Side-chain swaps in an antibody Fv designed against inorganic pyrophosphatase

The target was inorganic pyrophosphatase, the enzyme that hydrolyses pyrophosphate to phosphate. The site addressed by the antibody Fv comprised strands, a glycine-rich loop and neighbouring helices. All structures and binding effects described here came from computation rather than experiment.

Target sequence: MPNYLELPVGAKSPEVVNAVIEIPYQGRMKFEYDKQLEVFKLDRNLYSPVHYPGDYGFLPSTLGDDGDPLDVLVLVDEPSFPGCLQEVRPIGLMEMIDGGEGDEKILAVGCANPRFFDITDYKQIHPHKLKEIVHFFSTYKDLEGKTVEIRGWRDVDYAHEVIQKSIAAYKAKKAK

Starting Fv: VH: QITLKESGPTLVKPTQTLTLTCTFSGFKHSIKRIFASWIRQPPGKALEWLASISYYDFKYYNPSLKSRLTVTKDTSKNQVVLTMTNMDPVDTATYYCARDITDYFDYWGQGTLVTVSS VL: DIQMTQSPSSLSTSVGDRVTITCRASQDISTFLAWYQQKPGKAPKLLIYDADDLQSGVASRFSGSGSGTDFTFTISSLQPEDVATYFCQQAYNNPLTFGQGTKLEIK

Co-folded model of the target and the binder:
């Protein structure tokens, strides 16, 4: 099996990228890819009675400021599974802040999902759905005694620039 | 207590370059993670957005003024700097810096009036 | 560019009255709209964001509503300290644009 972190980001990046799913839509079990063991491992159950509002995972061959790949939430109608590879279109970015450190999450839709063919920006998503996503990420750690400041949403152009920066950072690290 | 303060010249001659500095203080962390914007208000007129600079130093400019504007960030001094070239009397306005939260402005400096006249 | 048109341009009313100000966008901006208060010689103060969300520390007599192109700002019971100019601002697309303002005065 190839290392999931080293899978290609996609030839049409940043407009179309690969997403590796860790936590399925509606899940409460926080799965994470373990680089050393090369498996998806349960990190923890969420303490709160809340469920992930989409398929959640990472963009392979990217590097964020925290040393991890960029996170992504994929809007789906049905849950996938840990390790599922999806070809997605970024449509925006959720800004989160904890102690001055950004924790950005890419919002994306599946390339093969006809319900989203006309969606190119998060502003086209129903406002209540966006509020549900923000609410989940602002509260899901409350019972763990952790706080997160949600800043809101940035558009698809900003998401593309963040993705491009993270691809460049990954390539720079690999060249060393 | 979070504060923003604009500083720079209050009188500029036509064709000169204006440089304004916004100093952030009272933030728990470095302005490295602050999205900041510059907005101006001519006397008695509507506010006009000028420029923004992101966490990652991505820069956004009002298209009508883009050729004249430069925005930069100096994290070592907790400062955001706006440069505007070829000033004209119509550019007379109060210039504000603000913290940008997803294109809404929740903290503002007090503003600095810049007068452009010969 | 998205043009924001406010109505009325000025308004004079009595303490305790309900105040209504409207803002119209030149295109659909969903709910990406803010309202600001600006007192003479002061910077704007954010009151409402996302059309109807009250900013922290803002009095509950202030409210907003609307979506698409038509938005309303309301003061349920006018107080003396509410004398100011009020602006709407769209956050849908760059360049970010503001309404021309509504000057509110007490009779």
């Amino acid at each position: 099996m190839p290392n999931y972190l080293e899978l290609p980001v996609g030839a049409k990046s940043p407009e179309v990228v690969n997403a590796v799913i860790e936590i399925p839509y509606q899940g409460r079990m926080k799965f994470e890819y373990d680089k050393q063991l090369e498996v998806f491992k349960l990190d923890r159950n969420l303490y709160s009675p809340v469920h992930y509002p989409g398929d959640y995972g990472f963009l392979p061959s990217t590097l964020g400021d925290d040393g991890d790949p960029l996170d992504v939430l994929v809007l789906v109608d049905e849950p996938s599974f840990p390790g599922c590879l999806q070809e997605v279109r970024p449509i925006g970015l959720m800004e989160m802040i904890d102690g001055g450190e950004g924790d950005e999450k890419i919002l994306a839709v599946g390339c093969a999902n006809p319900r989203f063919f006309d969606i190119t920006d998060y502003k086209q998503i129903h406002p209540h759905k966006l509020k549900e996503i923000v609410h989940f990420f602002s509260t899901y750690k409350d019972l763990e005694g952790k706080t997160v400041e949600i800043r809101g949403w940035r558009d698809v152009d900003y998401a593309h620039e963040v993705i491009q920066k993270s691809i460049a950072a990954y390539k720079a690290k690999k060249a060393k | 207590q979070i504060t923003l303060k604009e500083s720079g010249p209050t009188l500029v001659k036509p064709t000169q370059t204006l440089t304004l500095t916004c100093t952030f203080s009272g933030f728990k962390h470095s302005i490295k993670r602050i999205f900041a914007s510059w907005i101006r208000q001519p006397p008695g007129k509507a506010l006009e957005w000028l420029a923004s600079i992101s966490y990652y130093d991505f820069k956004y400019y009002n298209p009508s003024l883009k050729s004249r504007l430069t925005v930069t960030k100096d994290t070592s001094k907790n400062q955001v700097v706006l440069t505007m070239t070829n000033m004209d009397p119509v550019d007379t306005a109060t210039y504000y810096c603000a913290r940008d939260i997803t294109d809404y402005f929740d903290y503002w400096g007090q503003g600095t009036l810049v007068t452009v006249s010969s | 560019d998205i043009q924001m048109t406010q109505s009325p341009s000025s308004l004079s009313t009595s303490v305790g009255d309900r105040v209504t100000i409207t803002c119209r966008a030149s295109q659909d901006i969903s709910t990406f709209l803010a309202w600001y208060q600006q007192k003479p010689g002061k910077a704007p103060k954010l009151l409402i964001y996302d059309a109807d969300d009250l900013q922290s520390g803002v009095a509950s007599r202030f409210s907003g509503s609307g979506s698409g192109t038509d938005f309303t700002f309301t003061i349920s019971s006018l107080q003396p300290e509410d004398v100011a100019t009020y602006f709407c601002q769209q956050a849908y697309n760059n360049p970010l644009t503001f309404g021309q303002g509504t000057k509110l005065e007490i009779k």

Heavy- and light-chain residues carry the prefixes H: and L:, and target residues carry none. Numbering runs sequentially along each chain and does not follow an antibody scheme.

In the starting model, CDR-H1 reached the loop at Gly100, CDR-H2 lay against the helix bearing Tyr158, and CDR-H3 met the strand from Arg151 to Arg154. The light chain contacted Tyr122, Lys123 and Lys131. Each mutant was compared with the working design, meaning the best sequence up to that point.

Following L:S30Q and L:D52W, the Fv was predicted to bind far less tightly than the starting design. L:Ser30 in CDR-L1 had only grazed Lys123 and Pro127, whereas L:Asp52 in CDR-L2 had formed a salt bridge with Lys131. The mutant could not be placed reliably on the target. Loss of the charge pair was a plausible cause, but neither swap was tested alone.

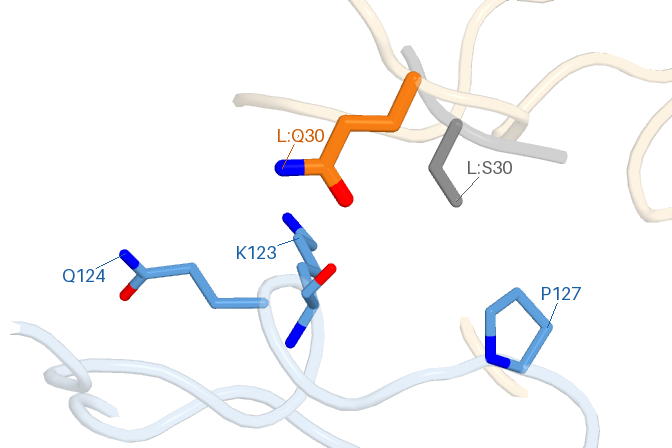
The L:S30Q swap beside Lys123, Gln124 and Pro127, with the old side chain in gray, the new one in orange and target residues in blue. In every panel, a dashed line is a polar contact in that particular model; the text goes by what most predictions agree on, which may be fewer bonds.

Against the working design, the mutant with H:Y55F and L:S30W was computed to be far worse. H:Tyr55 in CDR-H2 had rested against Glu95 and hydrogen-bonded to it. Phenylalanine lacks the tyrosine hydroxyl, and tryptophan added considerable bulk at the light-chain edge of the interface. With no dependable model of the complex, the loss could not be assigned to either swap.

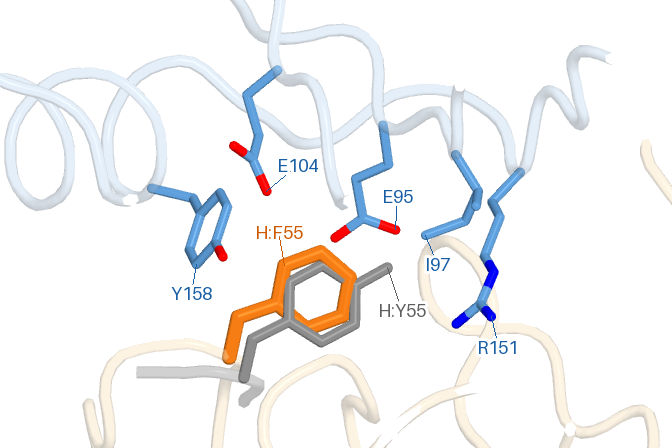
The H:Y55F swap with Glu95, Ile97, Glu104, Arg151 and Tyr158.

The pairing of H:H29T and H:S54Y was of interest because it severely impaired predicted binding. H:His29 in CDR-H1 had lain against Gly100, and H:Ser54 in CDR-H2 against Tyr158. A tyrosine may have been too large for the space beside Tyr158, although the binding geometry was uncertain and removal of the histidine could also have contributed.

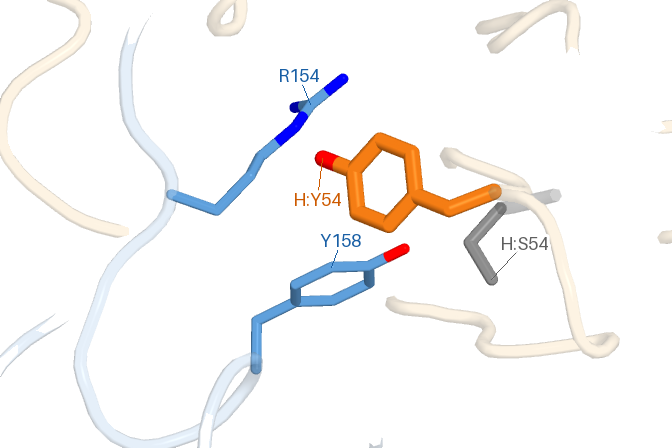
The H:S54Y swap, laid onto the earlier design's pose, near Arg154 and Tyr158.

With H:T102R, modelled binding deteriorated relative to the working design. H:Thr102 in CDR-H3 had sat against Gly152 and Trp153, and no convincing arrangement emerged for the mutant. A long, positively charged side chain was probably ill suited to a stretch of strand flanked by Arg151 and Arg154. The starting sequence remained the working design.

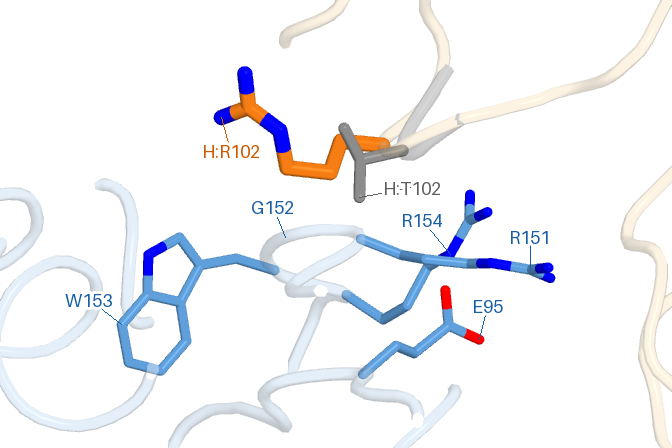
The H:T102R swap with Glu95 and the strand from Arg151 to Arg154.

The H:Y55W mutant was predicted to bind more avidly than the working design. The tyrosine's hydrogen bond to Glu95 was lost, but the tryptophan still lay against that residue and also reached Ile97 and Gly102. The broader ring appeared to cover enough of the strand and loop to outweigh the missing polar contact. This swap was carried forward.

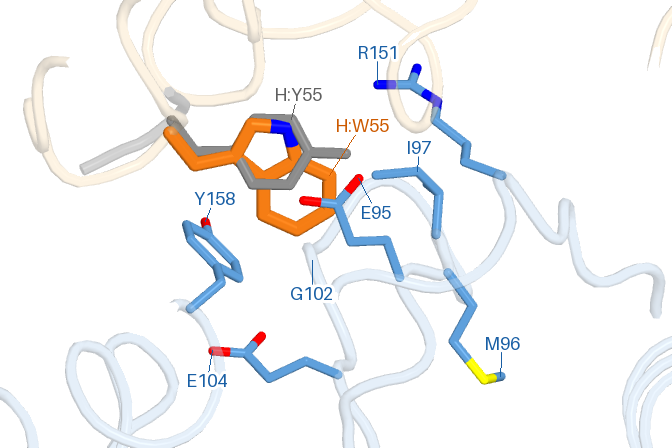
The H:Y55W swap among target residues including Glu95, Ile97 and Gly102.

Following H:S30G and H:R33Y, both in CDR-H1, the Fv was expected to bind more tightly. In the working design, H:Arg33 had formed a salt bridge with Asp65 and touched Gly102. The tyrosine instead covered Ile97, Glu101 and Gly102 and hydrogen-bonded to the Gly102 backbone, while its own backbone kept a hydrogen bond to Arg151. Elsewhere, H:Trp55 gained contact with Glu104, and the salt bridge from L:Asp52 to Lys131 was lost. Neither H:Ser30 nor H:Gly30 touched the target consistently, so the ring's fit to the loop was the likelier explanation, but an effect of glycine on CDR shape could not be excluded. Both swaps entered the working design.

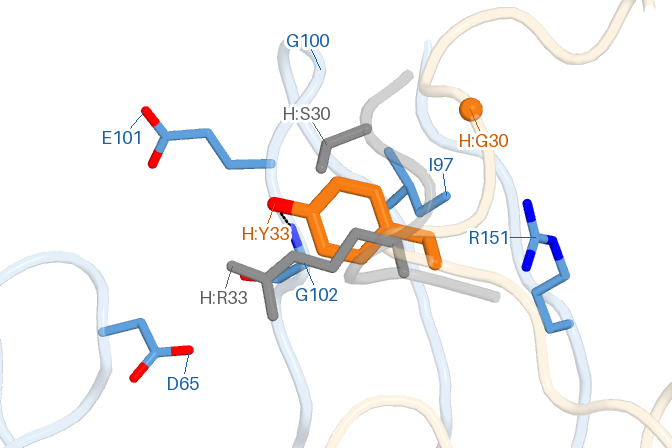
The H:R33Y and H:S30G swaps with Asp65, Ile97, Arg151 and the loop from Gly100 to Gly102.

Compared with the working design, L:N93Q was computed to be about equivalent. This CDR-L3 residue only brushed Lys123 as either asparagine or glutamine, so lengthening the amide side chain apparently added nothing. The swap was not retained.

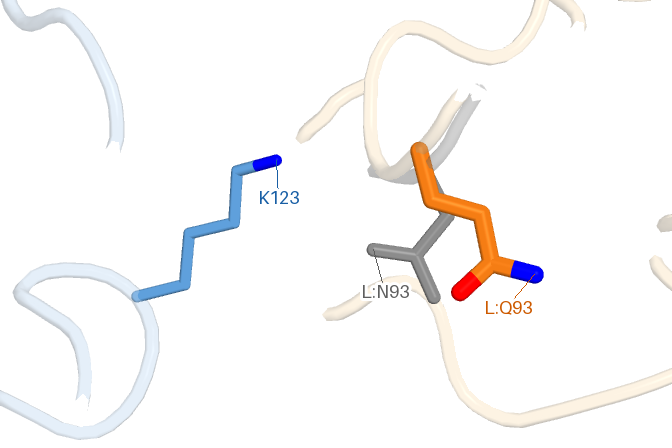
The L:N93Q swap beside Lys123.

H:F35L merited attention because it impaired predicted binding. H:Phe35 in CDR-H1 had contacted both Arg154 and Tyr158, whereas leucine reached only Arg154. The backbone hydrogen bond from H:Asp100 to Arg154 also disappeared, as did the contacts of H:Trp55 with Glu104 and H:Thr102 with Gly152, although H:Thr102 gained a hydrogen bond to the Trp153 backbone. A flat ring seemed better able to span strand and helix, and phenylalanine was kept.

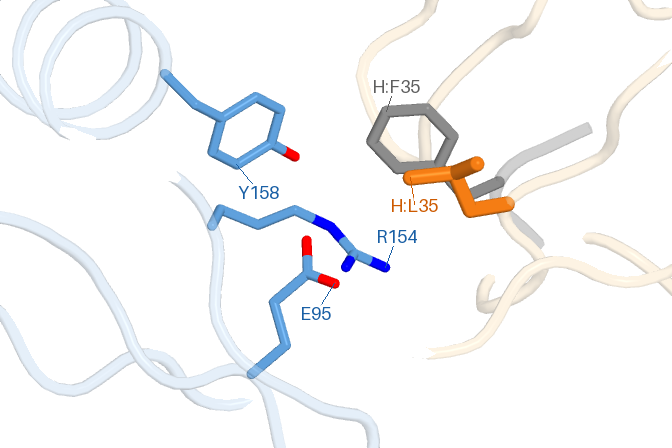
The H:F35L swap with Glu95, Arg154 and Tyr158.

With H:T102Y and L:F32Y, modelled binding deteriorated sharply. In CDR-L1, L:Tyr32 lay against Tyr122 and Lys123 just as the phenylalanine had. H:Tyr102 kept the threonine's contacts from Gly152 to Arg154 and added hydrogen bonds to Glu95 and the backbones of Arg151 and Gly152. Its neighbours, however, lost their hold on the strand: H:Asp100 gave up its backbone hydrogen bond to Arg154, H:Ile101 left Arg151, and the H:Asp103 salt bridge moved from Arg154 to Lys123, which also bonded to the L:Ala91 backbone. The large ring may have made its contacts at the expense of the rest of CDR-H3, although the swaps were not separated. Neither was kept.

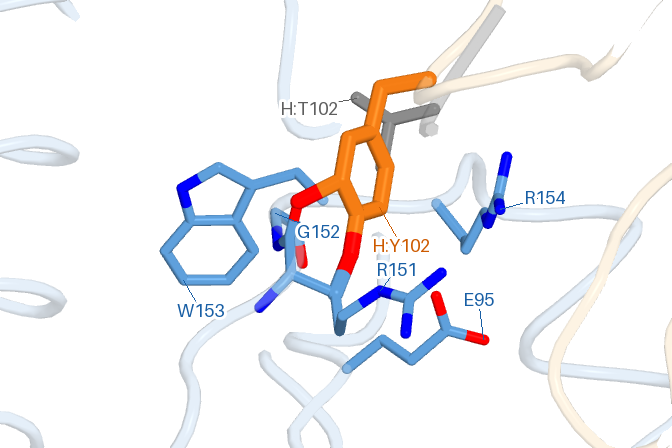
The H:T102Y swap with Glu95, Arg151, Gly152, Trp153 and Arg154.

The mutant carrying H:Y33F and H:F35H was expected to bind about as well as the working design. H:Phe33 lost the hydrogen bond to Gly102 but retained the ring's other contacts and reached Gly100. H:His35 still spanned Arg154 and Tyr158 and added hydrogen bonds to Glu95 and Arg154. The L:Ala91 backbone bonded to Lys123, while H:His29, H:Trp55 and H:Thr102 lost contact with Gly100, Glu104 and Arg154, respectively. Gains and losses may have cancelled, and the working design was unchanged.

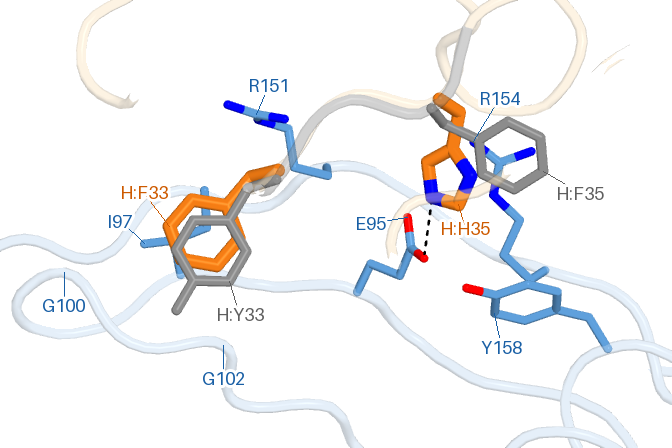
The H:Y33F and H:F35H swaps among target residues including Glu95, Ile97, Gly102, Arg154 and Tyr158.

Following H:F58G, the Fv was predicted to bind far less tightly. H:Phe58 in CDR-H2 had covered Tyr158, Glu161, Val162 and Lys165 along one face of a helix, where glycine offered only a backbone hydrogen bond to Glu161. New hydrogen bonds from H:His29 to the Gly100 backbone and from H:Ser54 to Glu161 did not compensate, nor did contact between H:Trp55 and Ile97. The ring was therefore inferred to be a major hydrophobic anchor, and it stayed in place.

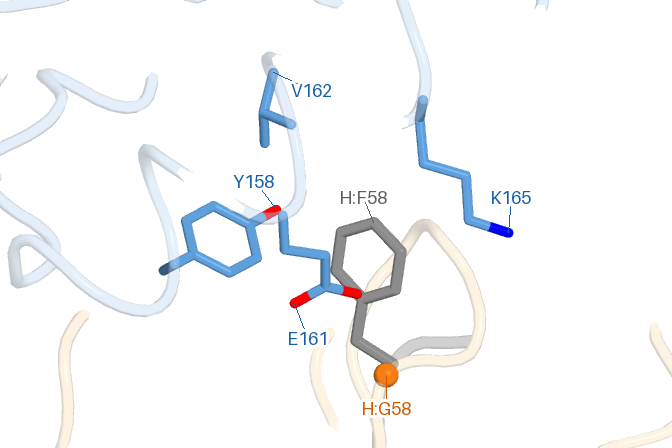
The H:F58G swap with Tyr158, Glu161, Val162 and Lys165.

Against the working design, H:F35Y with L:A91T was computed to be roughly equivalent. The tyrosine preserved the ring contacts with Arg154 and Tyr158, and L:Thr91 in CDR-L3 skimmed Lys123 as the alanine had. H:Ser54 gained a hydrogen bond to Tyr158, and H:Thr102 traded its Gly152 and Arg154 contacts for a hydrogen bond to the Trp153 backbone. The result was consistent with tolerance for other rings in place of H:Phe35, but neither swap was adopted.

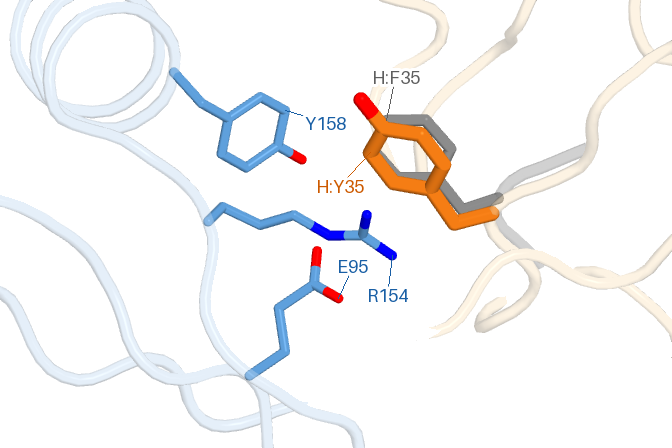
The H:F35Y swap with Glu95, Arg154 and Tyr158.

The combination of H:H29S and H:R99Q was worth noting because it left predicted binding essentially unmoved. Serine barely reached Gly100, where the histidine had rested. In CDR-H3, glutamine removed a positive charge close to Arg151 and made no lasting contact of its own. Relief of repulsion may have offset the lost packing, or both positions may have mattered little. The pair was not carried forward.

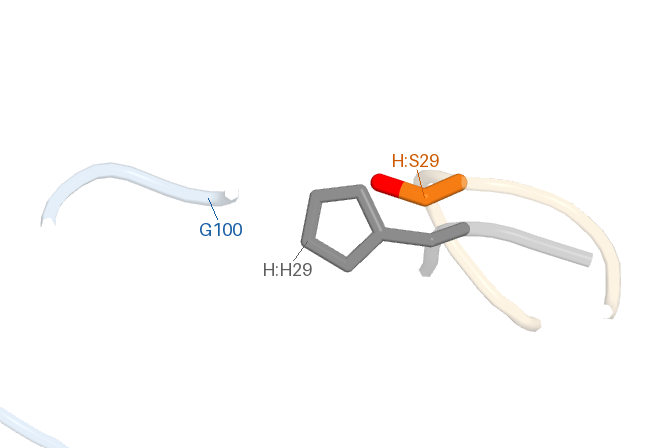
The H:H29S swap beside Gly100.

With L:Y92F, modelled binding held steady. Either ring at this CDR-L3 position lay against Lys123, and the hydrogen bond to that lysine came from the binder's backbone in both cases. The hydroxyl thus appeared dispensable, although the working design kept its tyrosine.

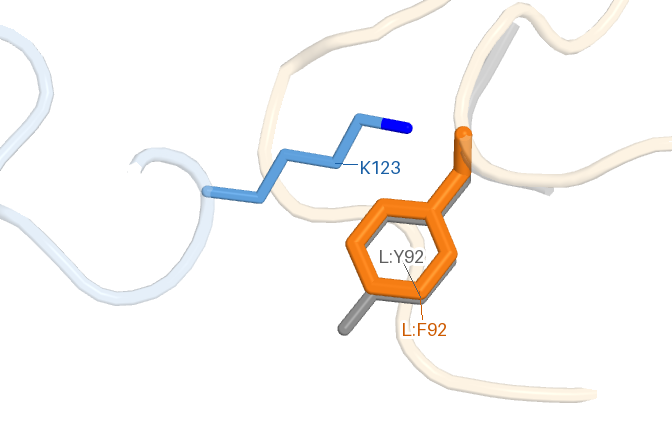
The L:Y92F swap beside Lys123.

The H:T102S mutant was predicted to bind more avidly than the working design. Threonine had pressed against Gly152, Trp153 and Arg154, whereas serine formed a hydrogen bond to the Trp153 backbone. H:Trp55 also exchanged its contact with Glu104 for one with Arg151. Removing the methyl group may have let the hydroxyl meet the strand with less crowding. This swap was retained.

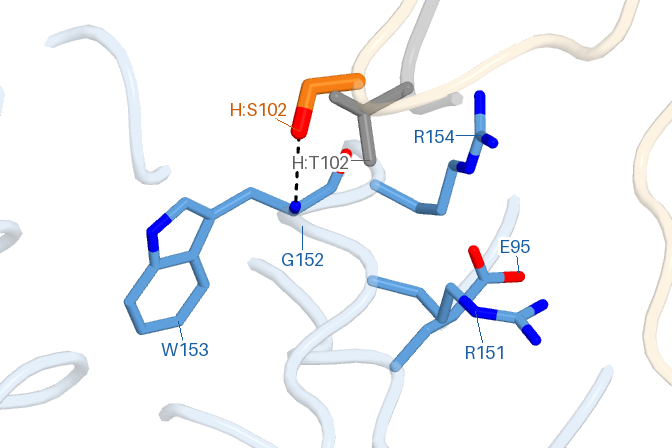
The H:T102S swap with Glu95 and the strand from Arg151 to Arg154.

The best design overall combined H:S30G, H:R33Y, H:Y55W and H:T102S with the unchanged light chain. It was predicted to bind far better than the starting Fv, and its interface was modelled with confidence.

Final Fv: VH: QITLKESGPTLVKPTQTLTLTCTFSGFKHGIKYIFASWIRQPPGKALEWLASISWYDFKYYNPSLKSRLTVTKDTSKNQVVLTMTNMDPVDTATYYCARDISDYFDYWGQGTLVTVSS VL: DIQMTQSPSSLSTSVGDRVTITCRASQDISTFLAWYQQKPGKAPKLLIYDADDLQSGVASRFSGSGSGTDFTFTISSLQPEDVATYFCQQAYNNPLTFGQGTKLEIK

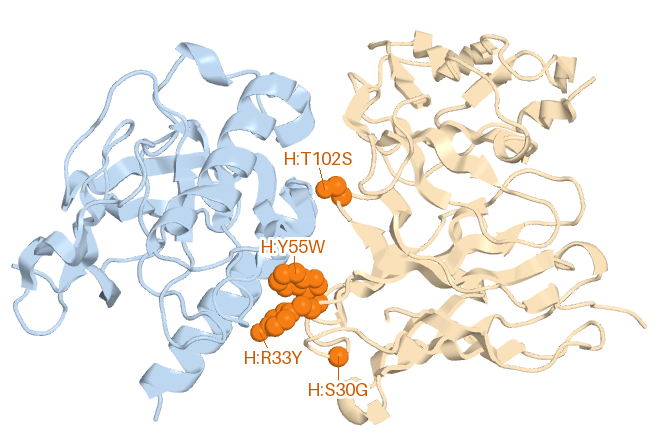
The whole final complex, with the target in pale blue, the binder in pale orange and side chains that differ from the start as orange spheres.

Taken together, the predictions favored an interface carried by heavy-chain aromatic residues: H:Phe58 on the Tyr158 helix, H:Trp55 on the strand around Glu95, and H:Tyr33, introduced together with H:Gly30, on the glycine-rich loop. They also favored a ring such as H:Phe35 between Arg154 and Tyr158, where histidine and tyrosine were tolerated in paired swaps. Beside the Trp153 backbone, the small hydroxyl side chain of H:Ser102 was preferred. Acidic residues met the target's basic ones in the final model, with H:Asp100 and H:Asp103 at Arg154 and L:Asp52 and L:Asp53 at Lys131, although none was tested alone.

The predictions argued against removing the rings of H:Phe58 or H:Phe35 and against a bulky or positively charged replacement for H:Ser102. Less certainly, because the evidence came from paired swaps, they disfavored large residues in place of H:Ser54, L:Ser30 or L:Asp52. Conservative swaps in CDR-L3 near Lys123 made little computed difference.